# Editing a nanobody against an N-acetyltransferase domain

The surface this nanobody covers is built from helices, neighboring strands and loops, with aromatic and aliphatic side chains lying close to charged ones. It belongs to an N-acetyltransferase domain-containing protein from Endozoicomonas.

Target: MSSPIVHKTQIRKAREIDIRPLIELCKESLLSSYGELVEAEQLHPWSEGGDIEKYVRGIWPQMLVAVAGPDLVGMLALQGNHIDIVWVSQTMRQQGIGQMLMDNAEEEVAQLCESIEVECLGPDIKTIQFYEDRGYVRKREYVDNISGVEKIVMSRTFESV

Starting nanobody: QVQLVESGGGLVQAGGSLRLSCAASGFTFPGLLYRWYRQAPGKEREWVAAIFWLGGETYYADSVKGRFTISRDNAKNTVYLQMNSLKPEDTAVYYCNVERLRFFEDSDDYWGQGTQVTVSA

The predicted pose of the binder on its target:
């Protein structure tokens, strides 16, 4: 019996070939994060329409992906020093993939900026704690016009060497 | 309070060069996707070039490849369009654009006032 190939998770820049798997991950993220917080009609342009594809096609060159062998299992989208979305496939959670994505994003942003920001859903206490454990602090809150959900902007300031 | 201010337009003879600047201010986070568009009289606005802040990847419309270069100065929060080998058909108002793409939220679109480029034969 040959040894099985152990698929270590690797973080890399997204490639154009990743667009379809990224669309699927974005749909998973949308339904998991917002499915119980907003009405189906608000989700429909994204879940059933073309809005996820528009988003991915617009932002994929600024995305990091986590891959385990052939499988794309996580993603992170940057716009400058702002993280717009971080998602790890539900089947791959609790394996440090979120930490790996964040480590890579923070390393890249720190080369160019003094700080990095992310937005969390207010009800998502576990995600807020995840960022607090990484040294992020709450900067401001607002209610999103589309979802009606409270959002929390969190920021981490990098230390100069 | 976000502002994009273009400058550097003007009149130039065919074959000449201009460098356009787009100075950005009022963003709470820097380094978005910057694009240049142009609009000739009576025509629809067309995309010209784009630069992603992180990684600095650049993209160009076929009509300007090899002649135009988009670049960014992070310290000045300014994006440039170096336009070489200008042709009369490059005559247009050039606009700087920043789109803030947001997952499951309204994207924001920011546009400058434009700067006129006129290329004489």

All structures and binding effects here are computed predictions, not experimental results.

Each step edits the incumbent, the best design so far. Edited residues belong to the nanobody, whose binding loops are CDR1, CDR2 and CDR3, and their contact partners belong to the target. Numbering is sequential along each chain.

## Step 1: phenylalanine 103 to asparagine, phenylalanine 104 to arginine, glutamate 105 to aspartate

In CDR3, both phenylalanines lie against a hydrophobic patch around Leu30 and Trp46, while Glu105 pairs with Lys151. The variant is predicted to bind far worse. No reliable pose emerges, plausibly because polar side chains suit that patch poorly.

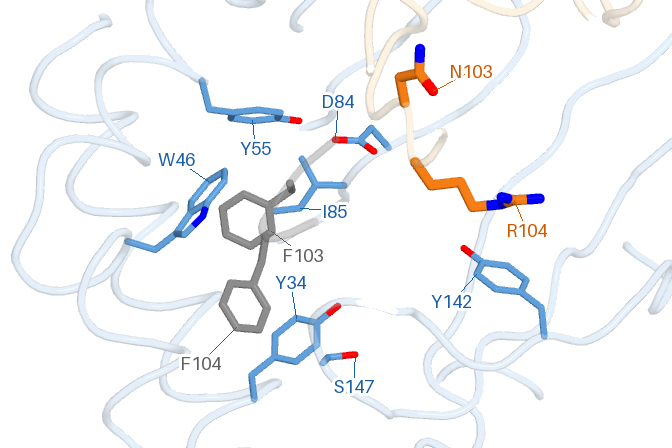
Edits to Asn103 and Arg104 overlaid on the earlier pose near target Trp46, with old side chains gray, new ones orange and target residues blue. Each close-up shows one of several predicted models, with close polar atoms joined by dashes; only those that persist from model to model count as bonds in the text.

## Step 2: phenylalanine 52 to glutamine, leucine 101 to asparagine, phenylalanine 104 to proline

CDR2's Phe52 touches Pro61 and Gln62, Leu101 meets Tyr55, Gly58 and Ile59, and Phe104 covers the hydrophobic patch. These edits are computed to be highly unfavorable. The pose is uncertain, but losing three large nonpolar side chains is a likely cause.

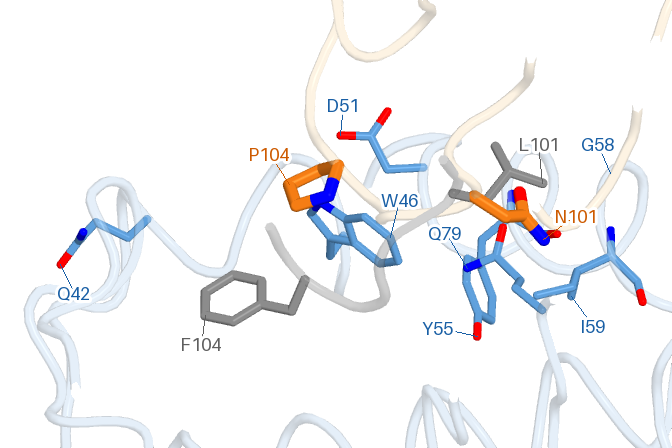
Edits to Asn101 and Pro104 overlaid near target Trp46 and Tyr55.

## Step 3: proline 30 to threonine, phenylalanine 103 to tryptophan, phenylalanine 104 to isoleucine

CDR1's Pro30 rests on Asn81. Phe103 sits among Cys26, Leu30, Trp46, Tyr55 and Ile85, and Phe104 extends across Tyr34 to Val38 and Leu43. The combination is expected to enhance affinity greatly and becomes the incumbent.

Thr30 hydrogen-bonds to Gln62, which proline's side chain cannot do. Trp103 contacts Cys26, Trp46, Tyr55 and Ile85, while Ile104 covers Leu30, Tyr34 and Trp46. The nanobody also shifts: its Gly31 trades a backbone hydrogen bond with Gly80 for one with Gln79, its Leu33 reaches Lys54, and its Phe52 leaves Pro61 and Gln62. A larger ring beside a smaller branched residue may fit the patch better, though no single edit can take the credit.

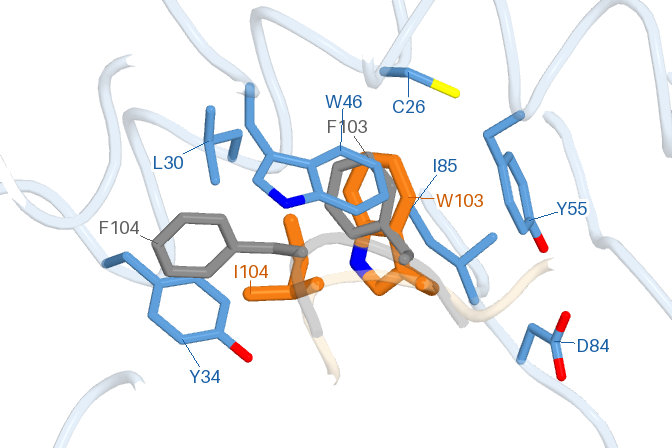
Edits to Trp103 and Ile104 among target Leu30, Tyr34, Trp46 and Tyr55.

## Step 4: arginine 102 to lysine, isoleucine 104 to valine

Arg102 now only grazes Trp46 and Tyr55, while Ile104 sits on the patch. This pair is predicted to stabilize the complex and is carried forward.

Lys102 keeps the positive charge and just brushes Tyr55. Val104 retains isoleucine's three partners and adds a backbone hydrogen bond to Lys151. Trimming one carbon may let the loop settle, although the two edits are not tested separately.

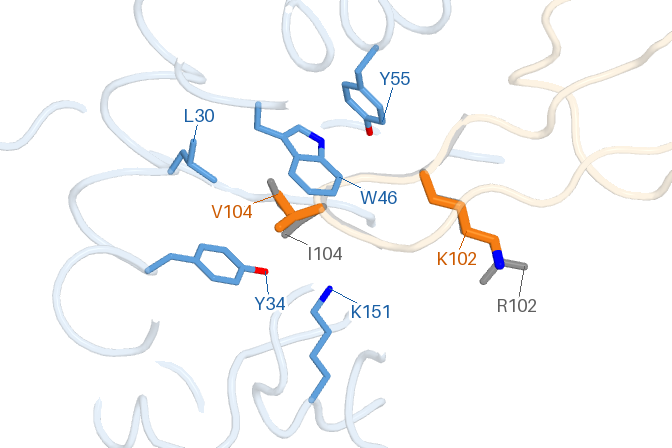
Edits to Lys102 and Val104 with target Trp46, Tyr55 and Lys151.

## Step 5: phenylalanine 29 to asparagine, tyrosine 59 to phenylalanine, leucine 101 to tyrosine

Phe29 skims Gln79 and Tyr59 skims Arg57. Leu101 lies against Lys54 and Gly58, its backbone bonded to Gln79. Much worse binding is predicted, with no dependable pose. Tyrosine may be too bulky so close to the target helix.

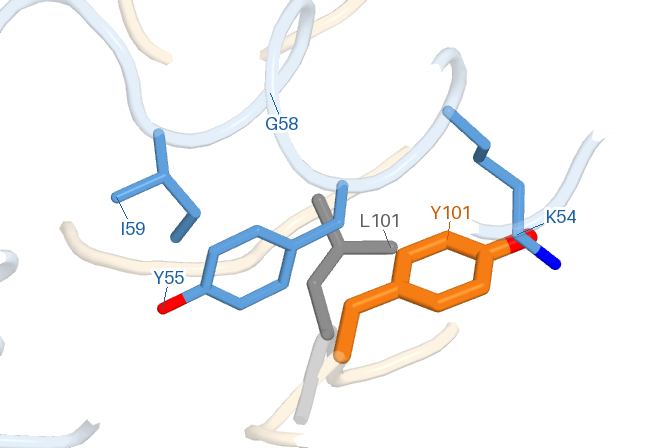
The edit to Tyr101 overlaid near target Lys54 and Gly58.

## Step 6: threonine 30 to serine, lysine 102 to phenylalanine, aspartate 106 to leucine

Thr30 bonds to Gln62, Lys102 brushes Tyr55, and Asp106 leans on Ile146. The edits are expected to reduce affinity sharply. Two CDR3 charges disappear, but without a trustworthy pose the cause stays open.

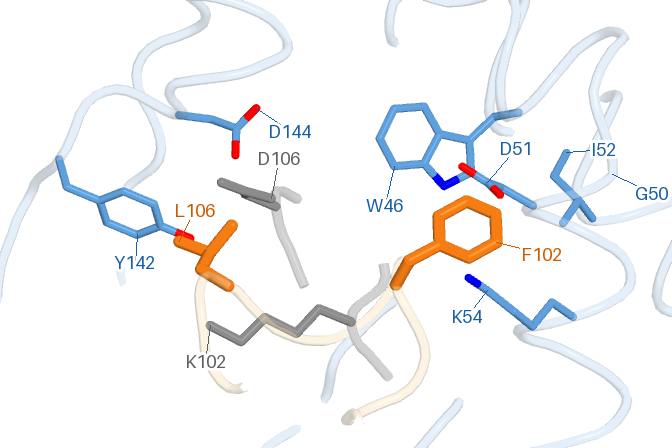
Edits to Phe102 and Leu106 overlaid near target Trp46 and Asp144.

## Step 7: glutamate 99 to threonine, aspartate 106 to serine

Glu99 forms a salt bridge with Lys54, and Asp106 contacts Ile146. Replacing both is predicted to destabilize the complex severely.

Thr99 finds no steady partner, Ser106 hardly reaches Ile146, and the nanobody shifts, losing the hydrogen bonds from its Thr30 and Gly31. The salt bridge may help hold the whole orientation.

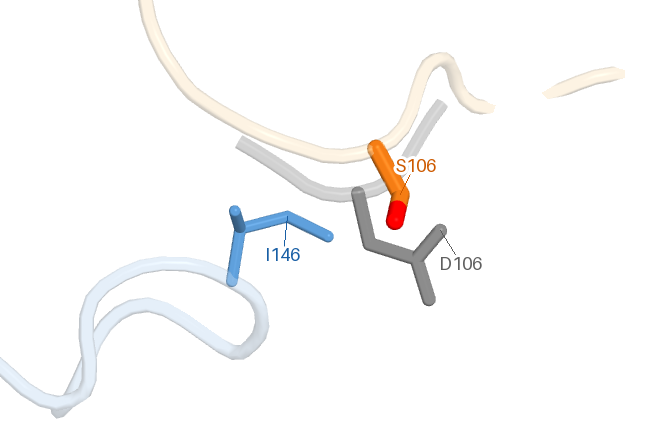
The edit to Ser106 beside target Ile146.

## Step 8: phenylalanine 29 to isoleucine, glycine 31 to aspartate, glycine 55 to lysine

Phe29 grazes Gln79, Gly31 bonds to it through the backbone, and Gly55 skirts Trp60 and Pro61. The result is computed to be very unfavorable, and its placement is unresolved. Side chains at the glycine positions could crowd the interface or strain the loops.

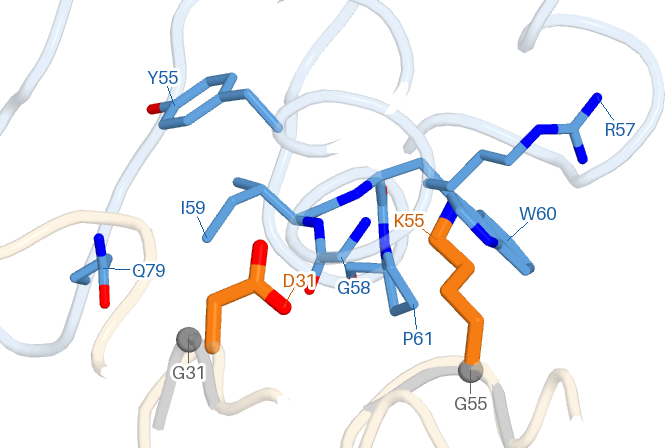
Edits to Asp31 and Lys55 overlaid near target Trp60 and Gln79.

## Step 9: threonine 30 to serine, tyrosine 59 to glutamate, glutamate 99 to tyrosine

Thr30 bonds to Gln62, Tyr59 lightly touches Arg57, and Glu99 pairs with Lys54. This design is predicted to bind much worse.

Ser30 only skims Gln79 through Asn81, and neither Glu59 nor Tyr99 holds a contact. As in step 7, the pose shifts, again suggesting an anchoring role for the salt bridge.

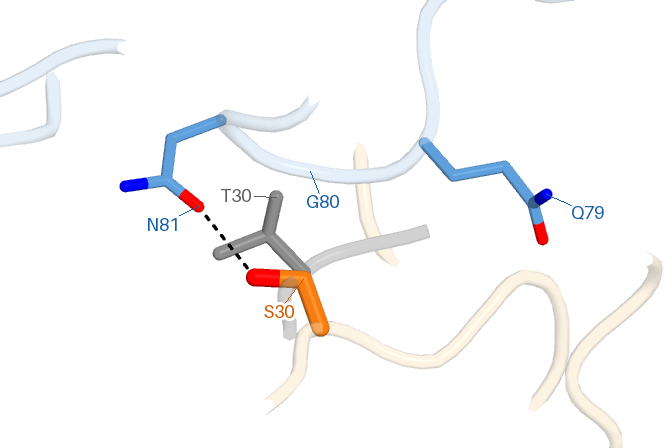
The edit to Ser30 near target Gln79 and Asn81, with the old nanobody overlaid on the new pose.

## Step 10: leucine 101 to glutamate, tryptophan 103 to leucine

Leu101 meets Lys54 and Gly58, and the incumbent's Trp103 nestles among Cys26, Ile52, Tyr55 and Ile85. A steep reduction in affinity is expected. No clear pose results; leucine may underfill the tryptophan's pocket, and glutamate is costly to bury.

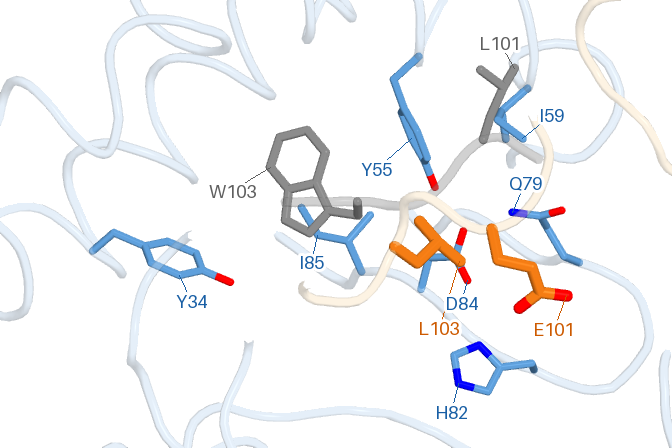
Edits to Glu101 and Leu103 overlaid near target Tyr55 and Ile85.

## Step 11: leucine 54 to serine, lysine 102 to arginine, valine 104 to glycine

Leu54 covers Pro61 and Gln62, Lys102 grazes Tyr55, and Val104 occupies the hydrophobic patch. The set is computed to be unfavorable.

Ser54 keeps only Pro61, Arg102 stays peripheral, and Gly104 scarcely reaches Trp46. Target Lys151 loses both the backbone hydrogen bond and its salt bridge with nanobody Glu105. Removing valine's side chain probably loosens this stretch of CDR3.

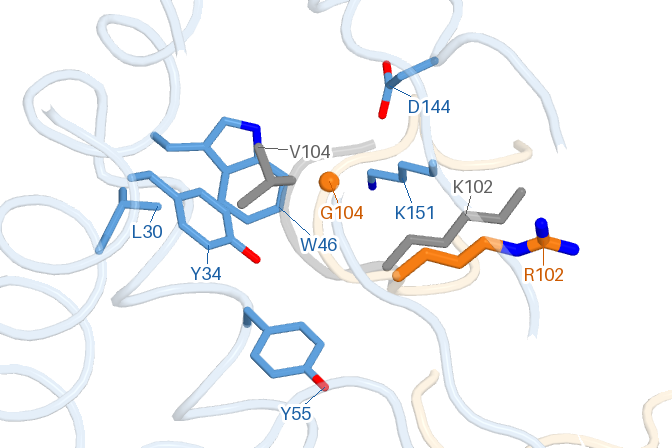
Edits to Arg102 and Gly104 with target Trp46 and Lys151.

## Step 12: glutamate 57 to tyrosine, tyrosine 59 to glutamine, leucine 101 to serine

Glu57 forms a salt bridge with target Arg57, which Tyr59 brushes, and Leu101 rests on the same helix. Strong destabilization of the complex is predicted, with no settled pose. Giving up a charge pair and nonpolar packing together may be responsible.

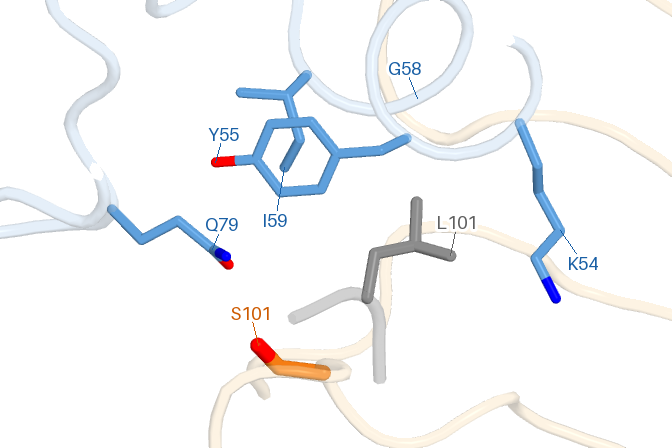
The edit to Ser101 overlaid near target Lys54 and Gly58.

## Step 13: leucine 101 to arginine, tryptophan 103 to tyrosine, glutamate 105 to leucine

Leu101 touches Lys54, Trp103 fills its pocket, and Glu105 engages Tyr142 and Lys151. Predicted binding is far worse. The geometry is doubtful, but arginine could repel Lys54, and leucine cannot replace glutamate's polar bonds.

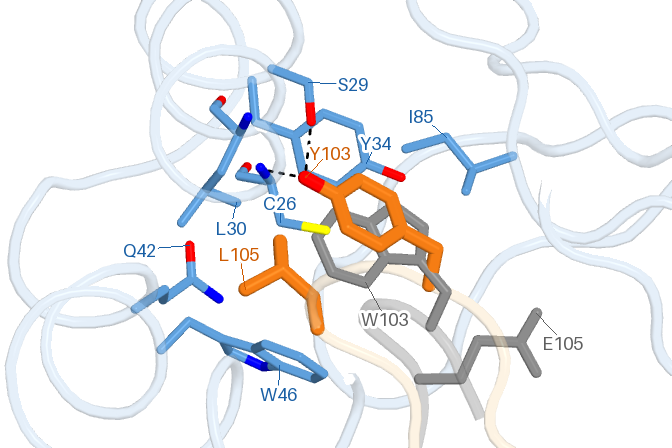
Edits to Tyr103 and Leu105 with target Cys26, Tyr34 and Trp46.

## Step 14: glycine 31 to methionine, leucine 101 to arginine, lysine 102 to tyrosine

Gly31 and Leu101 both make backbone hydrogen bonds to Gln79, while Lys102 skims Tyr55. Together the edits are computed to be strongly unfavorable. No convincing pose appears, perhaps because added bulk keeps both loops away from Gln79.

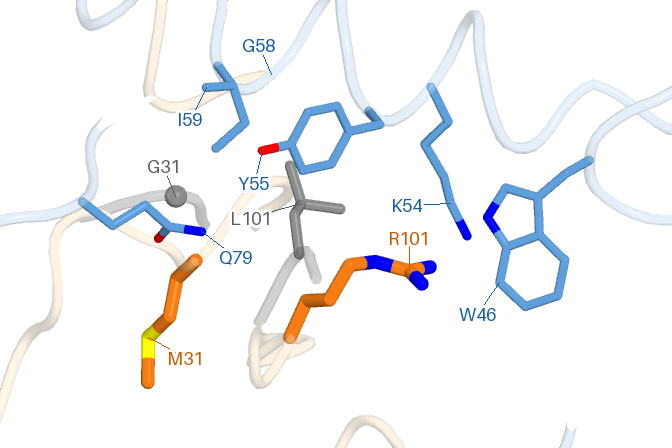
Edits to Met31 and Arg101 overlaid near target Lys54 and Gln79.

## Step 15: glycine 55 to leucine, tryptophan 103 to threonine

Gly55 lies at the edge of Trp60 and Pro61, and Trp103 presses against Tyr55 and Ile85. This pair is expected to reduce affinity greatly, and the pose is undetermined. Small, polar threonine probably cannot stand in for the broad indole ring.

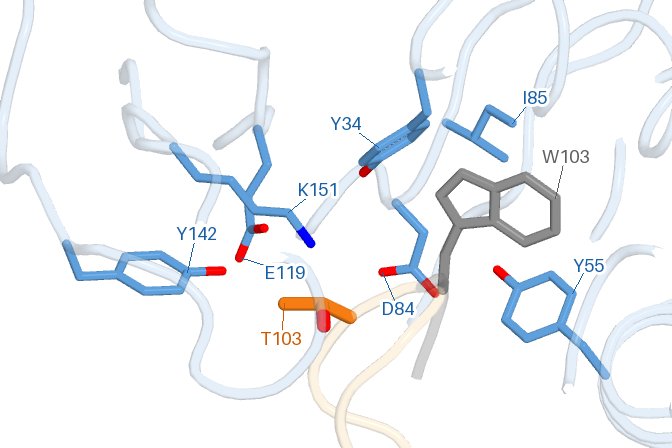
The edit to Thr103 overlaid near target Tyr55 and Ile85.

## Step 16: glycine 31 to tyrosine, phenylalanine 52 to proline, tyrosine 59 to threonine

Gly31 bonds to Gln79, Phe52 now spans Lys54, Arg57 and Gly58, and Tyr59 grazes Arg57. The edits are predicted to destabilize the complex badly. No pose is reliable, though tyrosine may crowd CDR1 and proline may distort CDR2.

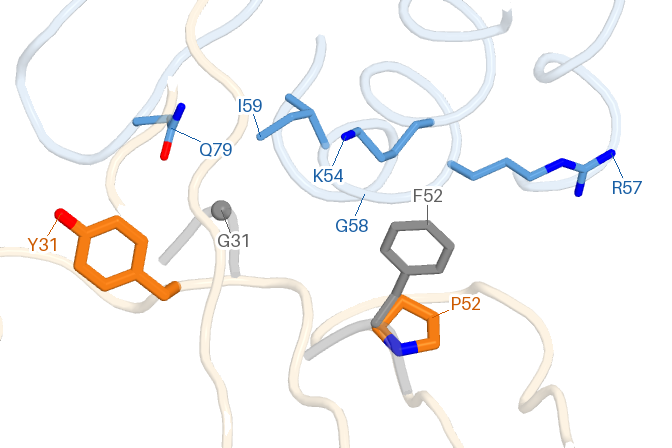
Edits to Tyr31 and Pro52 overlaid near target Arg57 and Gln79.

## Step 17: phenylalanine 29 to valine, leucine 54 to asparagine, valine 104 to isoleucine

Phe29 brushes Gln79, Leu54 covers Pro61 and Gln62, and Val104 meets Leu30, Tyr34 and Trp46. The variant is predicted to bind far worse.

Val29 has no steady partner, Asn54 keeps Pro61 and bonds to the Gly58 backbone, and Ile104 loses Leu30. These modest differences do not explain so large a drop, especially as isoleucine is accommodated in step 3.

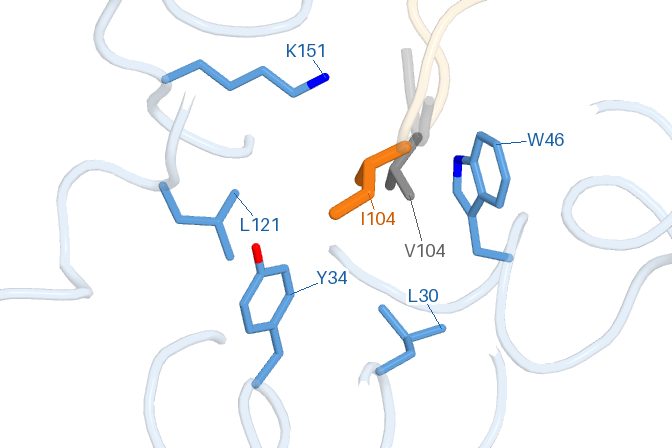
The edit to Ile104 with target Leu30, Tyr34 and Trp46.

## Step 18: lysine 102 to methionine, tryptophan 103 to valine

Lys102 makes only glancing contact with Tyr55, whereas Trp103 lies firmly against it. The pair is computed to be highly unfavorable and yields no credible pose. An underfilled pocket is again a reasonable guess.

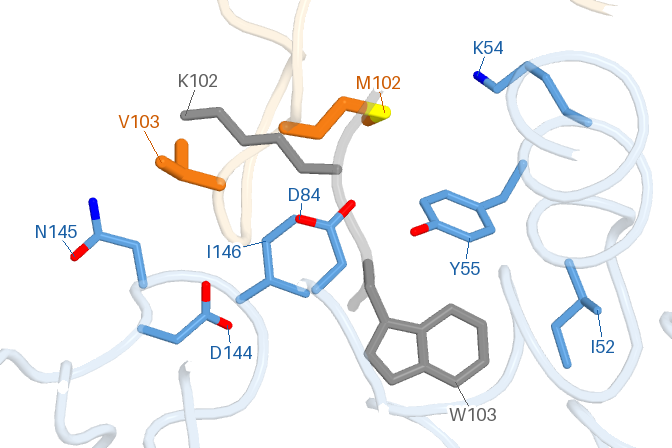
Edits to Met102 and Val103 overlaid near target Ile52 and Tyr55.

## The final design

The best design comes from step 4 and is predicted to bind far better than the start, with a confidently modelled interface. It carries proline 30 to threonine, arginine 102 to lysine, phenylalanine 103 to tryptophan and phenylalanine 104 to valine.

Final nanobody: QVQLVESGGGLVQAGGSLRLSCAASGFTFTGLLYRWYRQAPGKEREWVAAIFWLGGETYYADSVKGRFTISRDNAKNTVYLQMNSLKPEDTAVYYCNVERLKWVEDSDDYWGQGTQVTVSA

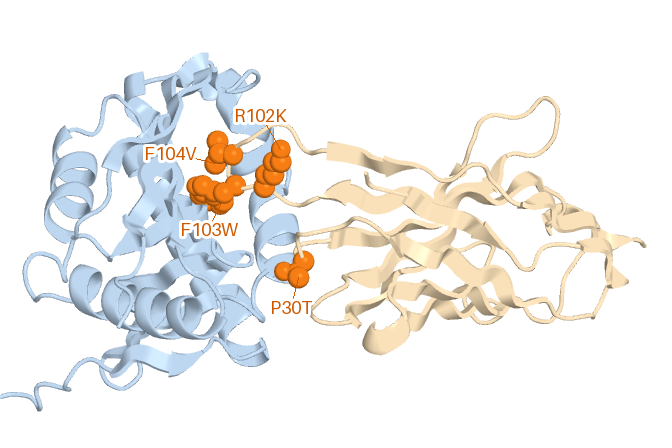
The final complex, with the target pale blue, the nanobody pale orange and its changed side chains as orange spheres.

## What this target wants

The predictions favor a hydrophobic core in CDR3: leucine at 101 against the target helix, tryptophan at 103 beside target Tyr55 and Ile85, and compact valine at 104 on target Leu30, Tyr34 and Trp46. In CDR2, Phe52 and Leu54 extend the nonpolar packing.

Around that core, they favor nanobody glutamates at 57, 99 and 105, facing target Arg57, Lys54 and Lys151 respectively. CDR1 supplies hydrogen bonds from Thr30 to target Gln62 and from the Gly31 backbone to target Gln79.

The predictions disfavor designs that shrink Trp103, put polar or bulky residues at 101, add a side chain at 31, strip the one at 104 or remove those glutamates. Because every step combines edits, each of these preferences remains an inference.